The binder covers a surface of restriction endonuclease subunit S from Mesomycoplasma ovipneumoniae made up of a strand edge, neighbouring loops and a largely hydrophobic helical face.

Target sequence: MYPVYSSQTENRGILGYYKEFLAENVITWTTAGVKAGVVNFRKEKFFATGSCGILTSKKYPENEFFAIAIGFQTKKNVTNGIILSLKIIDMAQIELKFTPDITEQQKISQLFETFDSLILAYEQKIAYFQKIKKTLLNEMFI

Starting binder: QSSRLNIKYFWYYRRGRSGRYLAFAVAIIRDLDDGSPVILFQPDAMFDTEEDARAYVEAQADQDPDNTPPSDEDLEEFDEVLRRFQRPQ

All structures and binding outcomes here come from computation, and none is measured. Mutations are always in the binder, and each mutant is made from and compared with the running best, initially the starting binder.

## Mutant 1

Q: Is F24S/V38F/R84Q a gain-of-affinity combination?

A: No, predicted affinity falls sharply. On strand 2, S24 loses the ring's contact with target L22. On helix 2, Q84 gives up arginine's salt bridge to target E62 and hydrogen bond to T56. F38, on strand 3, newly reaches target F66, but neighbouring P37 loses its backbone hydrogen bond to target S57. Any of these losses may contribute.

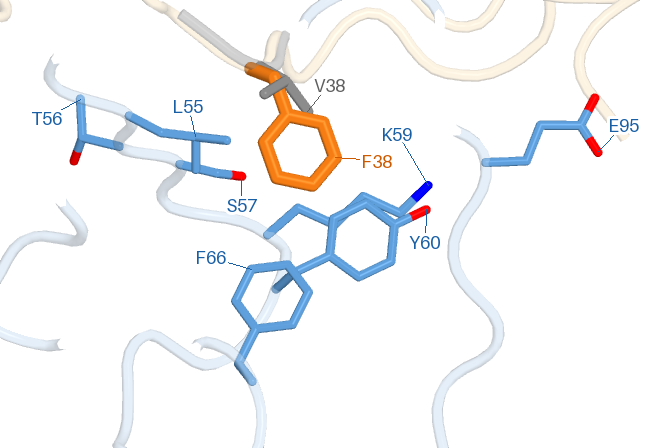
V38F beside target L55, S57, Y60 and F66, with the old side chain gray, the new one orange and target residues blue. In every panel, a dashed line is a polar contact in that particular model; only those that persist from model to model count as bonds in the text.

## Mutant 2

Q: Is the interaction likely to be reinforced by R17M/S18F?

A: No, it is likely left as is. These loop positions trade hydrogen bonds to the target's F21 backbone and E20 side chain for nonpolar contact along K19 and E20, perhaps an even exchange.

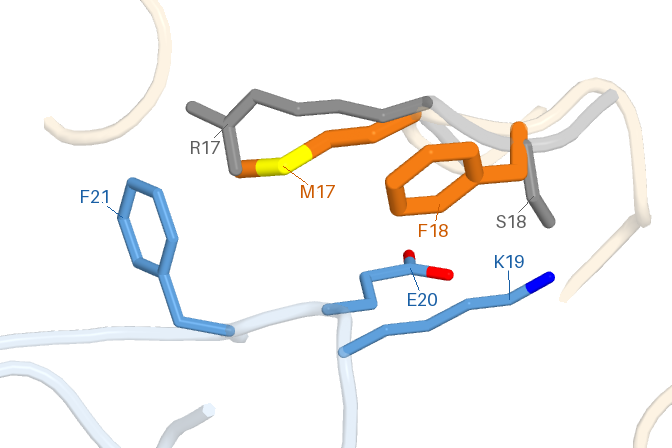
R17M/S18F with target K19, E20 and F21.

## Mutant 3

Q: How does Q42F/E80W affect recognition of the target?

A: Predicted recognition suffers. Q42, on strand 3, hydrogen-bonds to target T31 and the G50 backbone, which phenylalanine's ring cannot do. W80, on helix 2, leans against target K58, apparently without compensating.

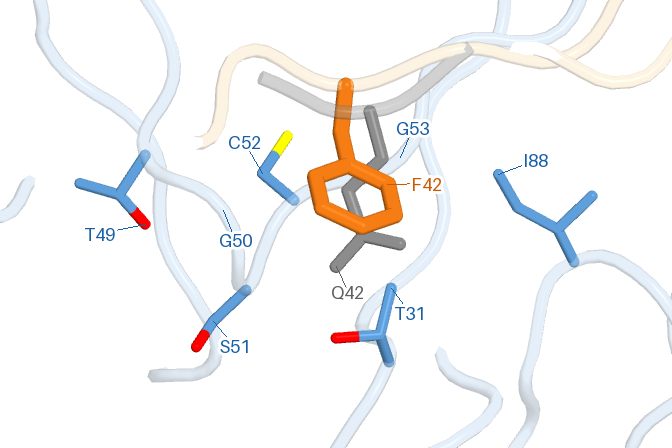
Q42F with target T31, G50 and I88.

## Mutant 4

Q: Suppose S18A/A25V/L40F were present. Would the binder become poorer?

A: Yes, it is predicted to be poorer. A18 loses serine's side-chain bond to target E20, while V25 reaches target I88. On strand 3, F40 touches the same target residues as leucine: W29, L55, I88, M91 and A92. The extra bulk may disturb the fit, since binder I7 loses contact with target A92.

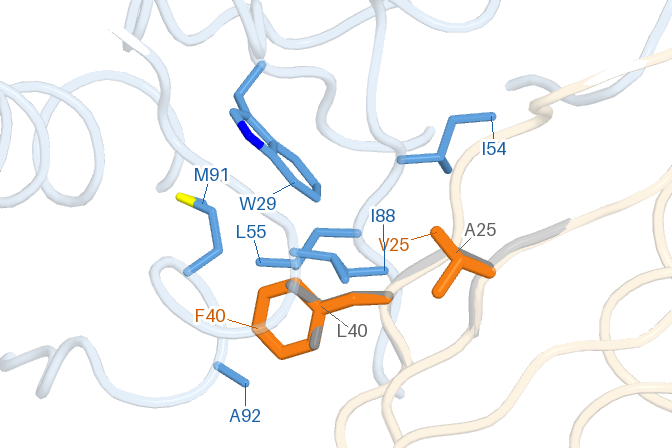
L40F and A25V with target W29, L55, I88 and M91.

## Mutant 5

Q: Does R4H/F24K/Q42D reduce binding?

A: Yes, predicted binding drops greatly. Loop position 4 has no lasting contact either way. K24 loses touch with target L22, and D42 loses the hydrogen bonds to target T31 and G50. A carboxylate cannot donate to a backbone carbonyl and may be costly to bury beside target I88.

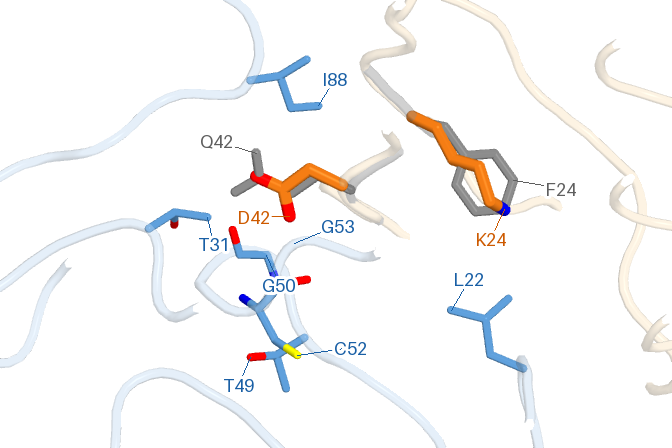
Q42D and F24K with target L22, T31, G50 and I88.

## Mutant 6

Q: Does I29F/F41L/Q42I bring a gain in affinity?

A: No, it reduces predicted affinity. F29, on strand 2, still meets target A92. L41 keeps its backbone pairing with target I54 but loses side-chain contact there and with target L22. I42 touches target W29 but offers no polar group, again leaving the bond to G50 unmade.

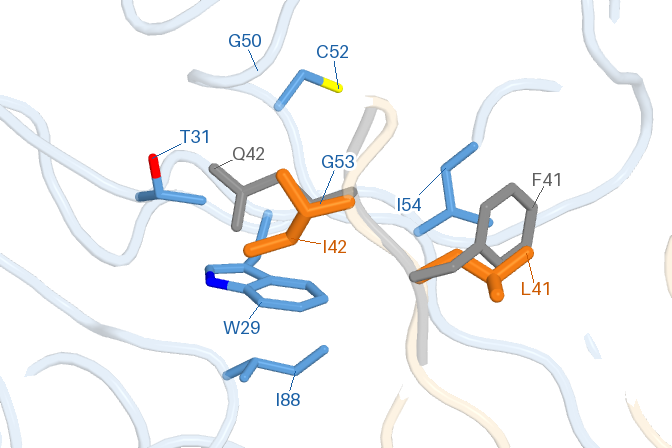
Q42I and F41L with target W29, G50, I54 and I88.

## Mutant 7

Q: Is R4V/R20E likely to reinforce the interaction?

A: No, it likely stays much the same. Position 4 remains out of contact, and R20, on strand 2, only grazes target Y18 to begin with. Such a peripheral position plausibly tolerates even a charge reversal.

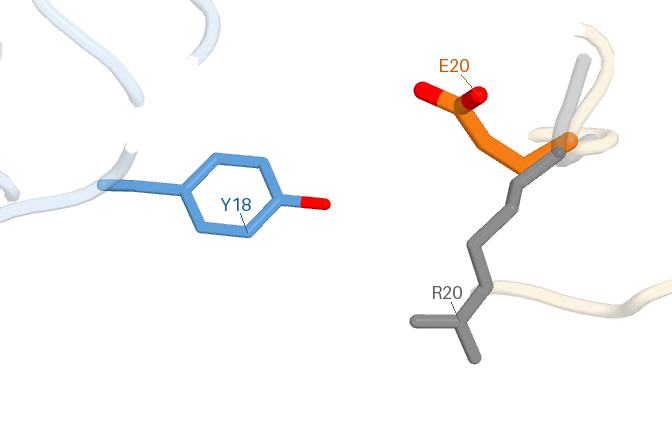
R20E near target Y18.

## Mutant 8

Q: What does Q42N/D44Y/V81A do to recognition?

A: Predicted recognition looks essentially the same. N42 loses the bond to target T31, but its shorter amide still bonds to the G50 backbone, suggesting that this bond matters more. Position 44 only skims target G50 either way, and A81, on helix 2, largely withdraws from target T56.

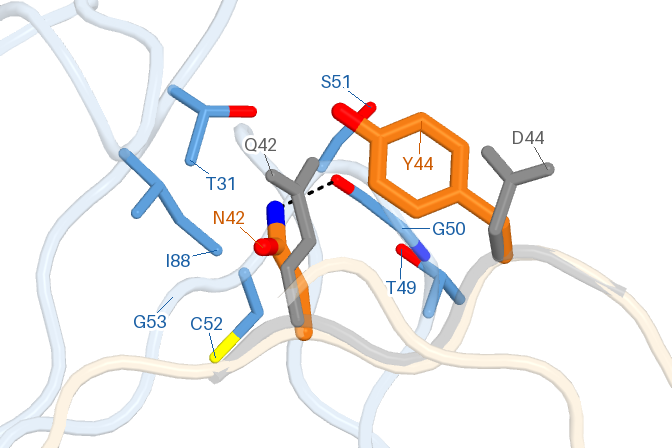
Q42N and D44Y with target T31, G50 and I88.

## Mutant 9

Q: With A27V/I29V present, would this be a poorer binder?

A: No, it is predicted to be about as good. On strand 2, V27 grows into contact with target I88 and A92, while V29 retreats from A92. The added and removed bulk may roughly cancel.

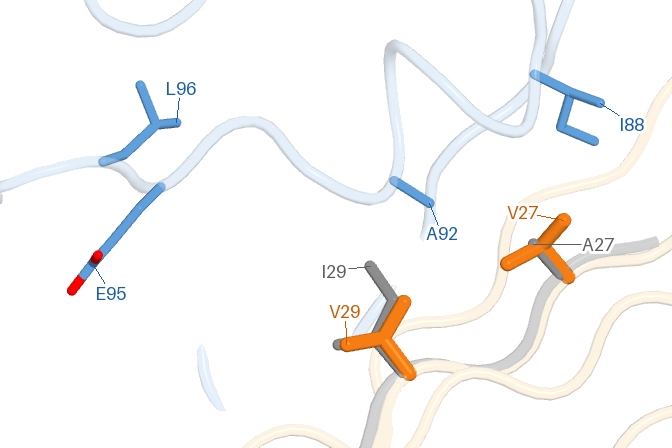
I29V and A27V with target I88, A92, E95 and L96.

## Mutant 10

Q: Does R17L/P37A weaken binding?

A: No, predicted binding holds. L17 replaces arginine's bond to the target F21 backbone with a main-chain bond to target E20. A37, on strand 3, keeps the backbone bond to target S57, which needs no proline ring.

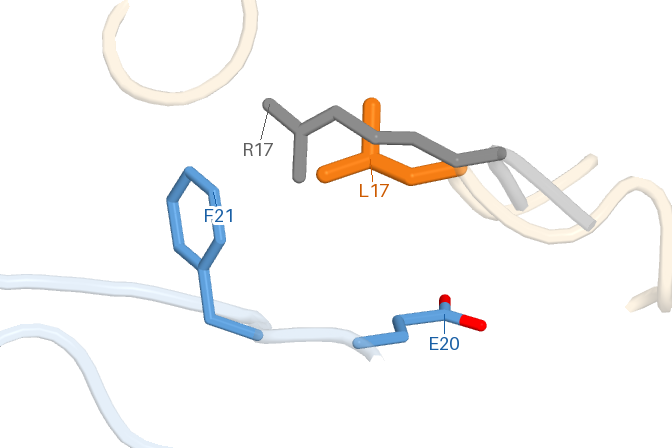
R17L with target E20 and F21.

## Mutant 11

Q: Is R4Q/L22V/E80Q a gain-of-affinity change?

A: No, computed affinity is about unchanged. Positions 4 and 80 have little contact to lose. The shorter V22, on strand 2, no longer reaches target F47, but binder M46 now does, possibly making up for it.

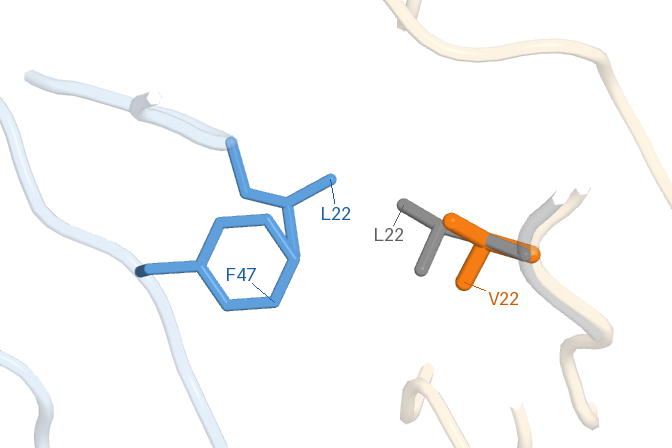
L22V with target L22 and F47.

## Mutant 12

Q: Is the interaction likely to be strengthened by P37V/V38T/I39V?

A: Yes, it is likely strengthened, and this mutant becomes the running best. V37 pairs with the backbone of target K58, where proline bonded to S57. T38 leaves target Y60 but stays against L55 and adds a hydrogen bond to S57. V39 keeps its pairing with target T56 and bonds to it further.

All three new residues are β-branched, a shape that favors strands, so better strand pairing is a reasonable explanation. None can be credited alone.

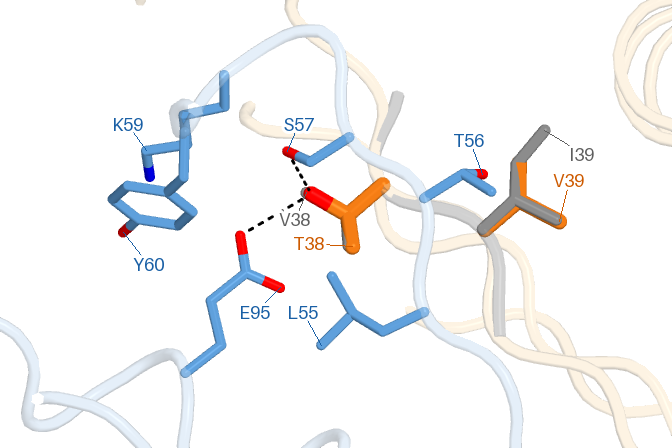
V38T and I39V with target L55, T56 and S57.

## Mutant 13

Q: How well does the binder recognise the target after Q42N/P43T?

A: Predicted recognition improves, so both mutations join the running best. N42 keeps the bond to the target G50 backbone and drops the one to T31. T43, also on strand 3, retains backbone pairing with G50 but loses proline's contact with target L22 and A48. Binder I7 gains target L96, while binder F24 loses target L22. These contacts do not readily explain the improvement.

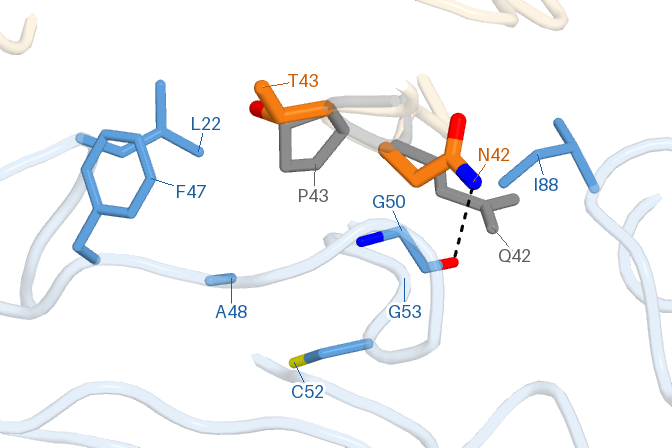
Q42N/P43T with target L22, A48, G50 and I88.

## Mutant 14

Q: Suppose R17L/T43P were added. Would binding become poorer?

A: No, it is expected to be about as good as before. L17 only brushes the target's E20 and F21. Restored P43 nestles against target L22, A48 and T49 and still pairs with G50, yet the extra contact brings no evident benefit.

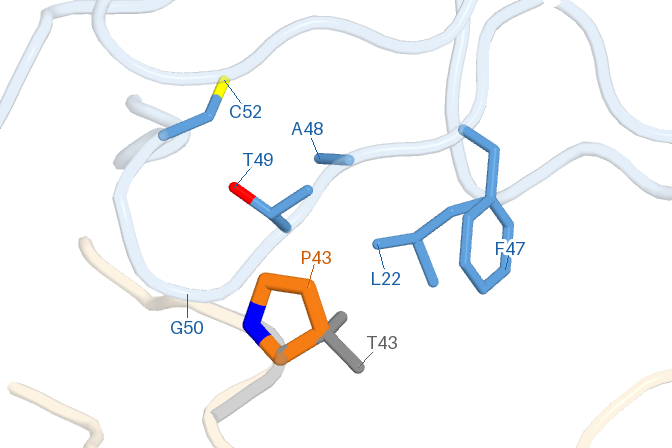
T43P with target L22, A48, T49 and G50.

## Mutant 15

Q: Does S3P/T43P/A59R reduce binding?

A: No, modelled binding holds. Loop position 3 hardly meets the target, and position 59, on helix 1, stays clear of it. P43 again restores contact with target L22 and A48. Proline's repeated tolerance hints that N42 matters more than T43 in mutant 13, although mutant 8 shows no gain with N42 among different companions.

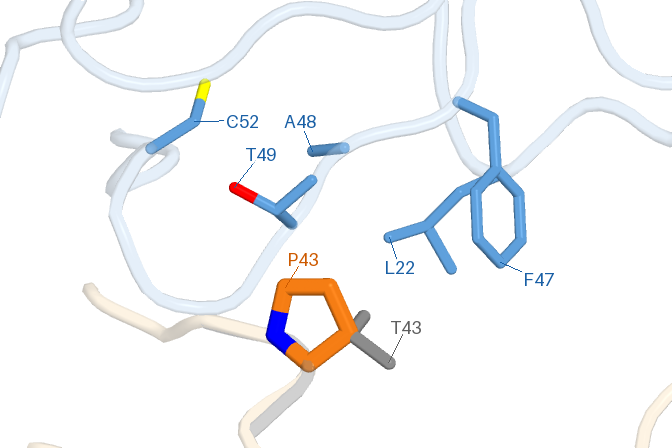
T43P with target L22, A48 and T49.

## Mutant 16

Q: Does V81T/F85M raise affinity?

A: No, predicted affinity declines. On helix 2, position 81 stays marginal to target T56. M85 keeps target A23 and V26 but loses the ring's reach to L22, E24 and T56, and binder T38 loses its hydrogen bond to target E95. A flexible methionine probably covers this patch less well than a broad ring.

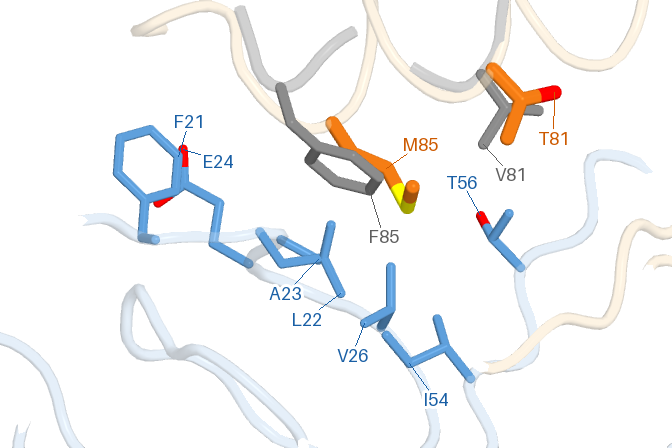
F85M and V81T with target L22, A23, E24, V26 and T56.

## The resulting binder

The overall best is mutant 13, carrying P37V/V38T/I39V/Q42N/P43T. It is predicted to bind far better than the starting design, with a confidently modelled interface.

Final sequence: QSSRLNIKYFWYYRRGRSGRYLAFAVAIIRDLDDGSVTVLFNTDAMFDTEEDARAYVEAQADQDPDNTPPSDEDLEEFDEVLRRFQRPQ

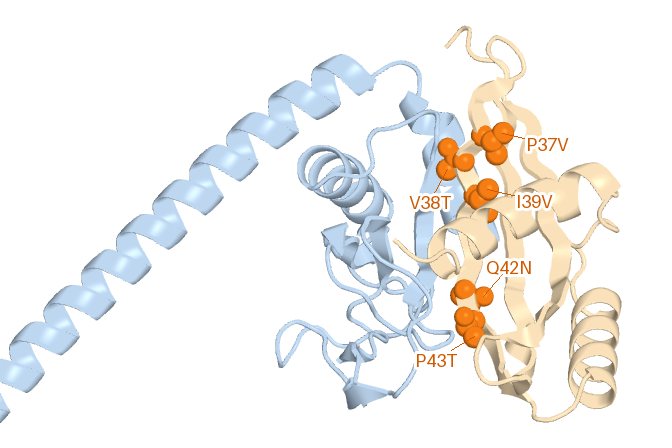
The whole final complex, with the target pale blue, the binder pale orange and side chains that differ from the start as orange spheres.

## What this target wants

The predictions favor an interface built on binder strand 3, with positions 37, 39, 41 and 43 pairing with the backbone of target K58, T56, I54 and G50. They favor β-branched residues at 37 to 39, including a threonine at 38 that bonds to target S57 and E95, and a neutral amide at 42 that bonds to G50.

Around that strand, the favored design keeps leucine at binder position 40 against target W29, L55 and M91, phenylalanine at 41 against target I54, and phenylalanine at 85 over target L22 to V26. Binder I7, Y9 and I29 cover the target helix, while binder D31, E80 and R84 form salt bridges with target K59, K58 and E62. Binder positions 4, 17 and 20 appear tolerant.

The predictions argue against hydrophobic or acidic residues at 42, serine or lysine at 24, a ring at 40, and loss of the rings at 41 or 85. Each warning comes from combined mutations, so the individual blame remains an inference.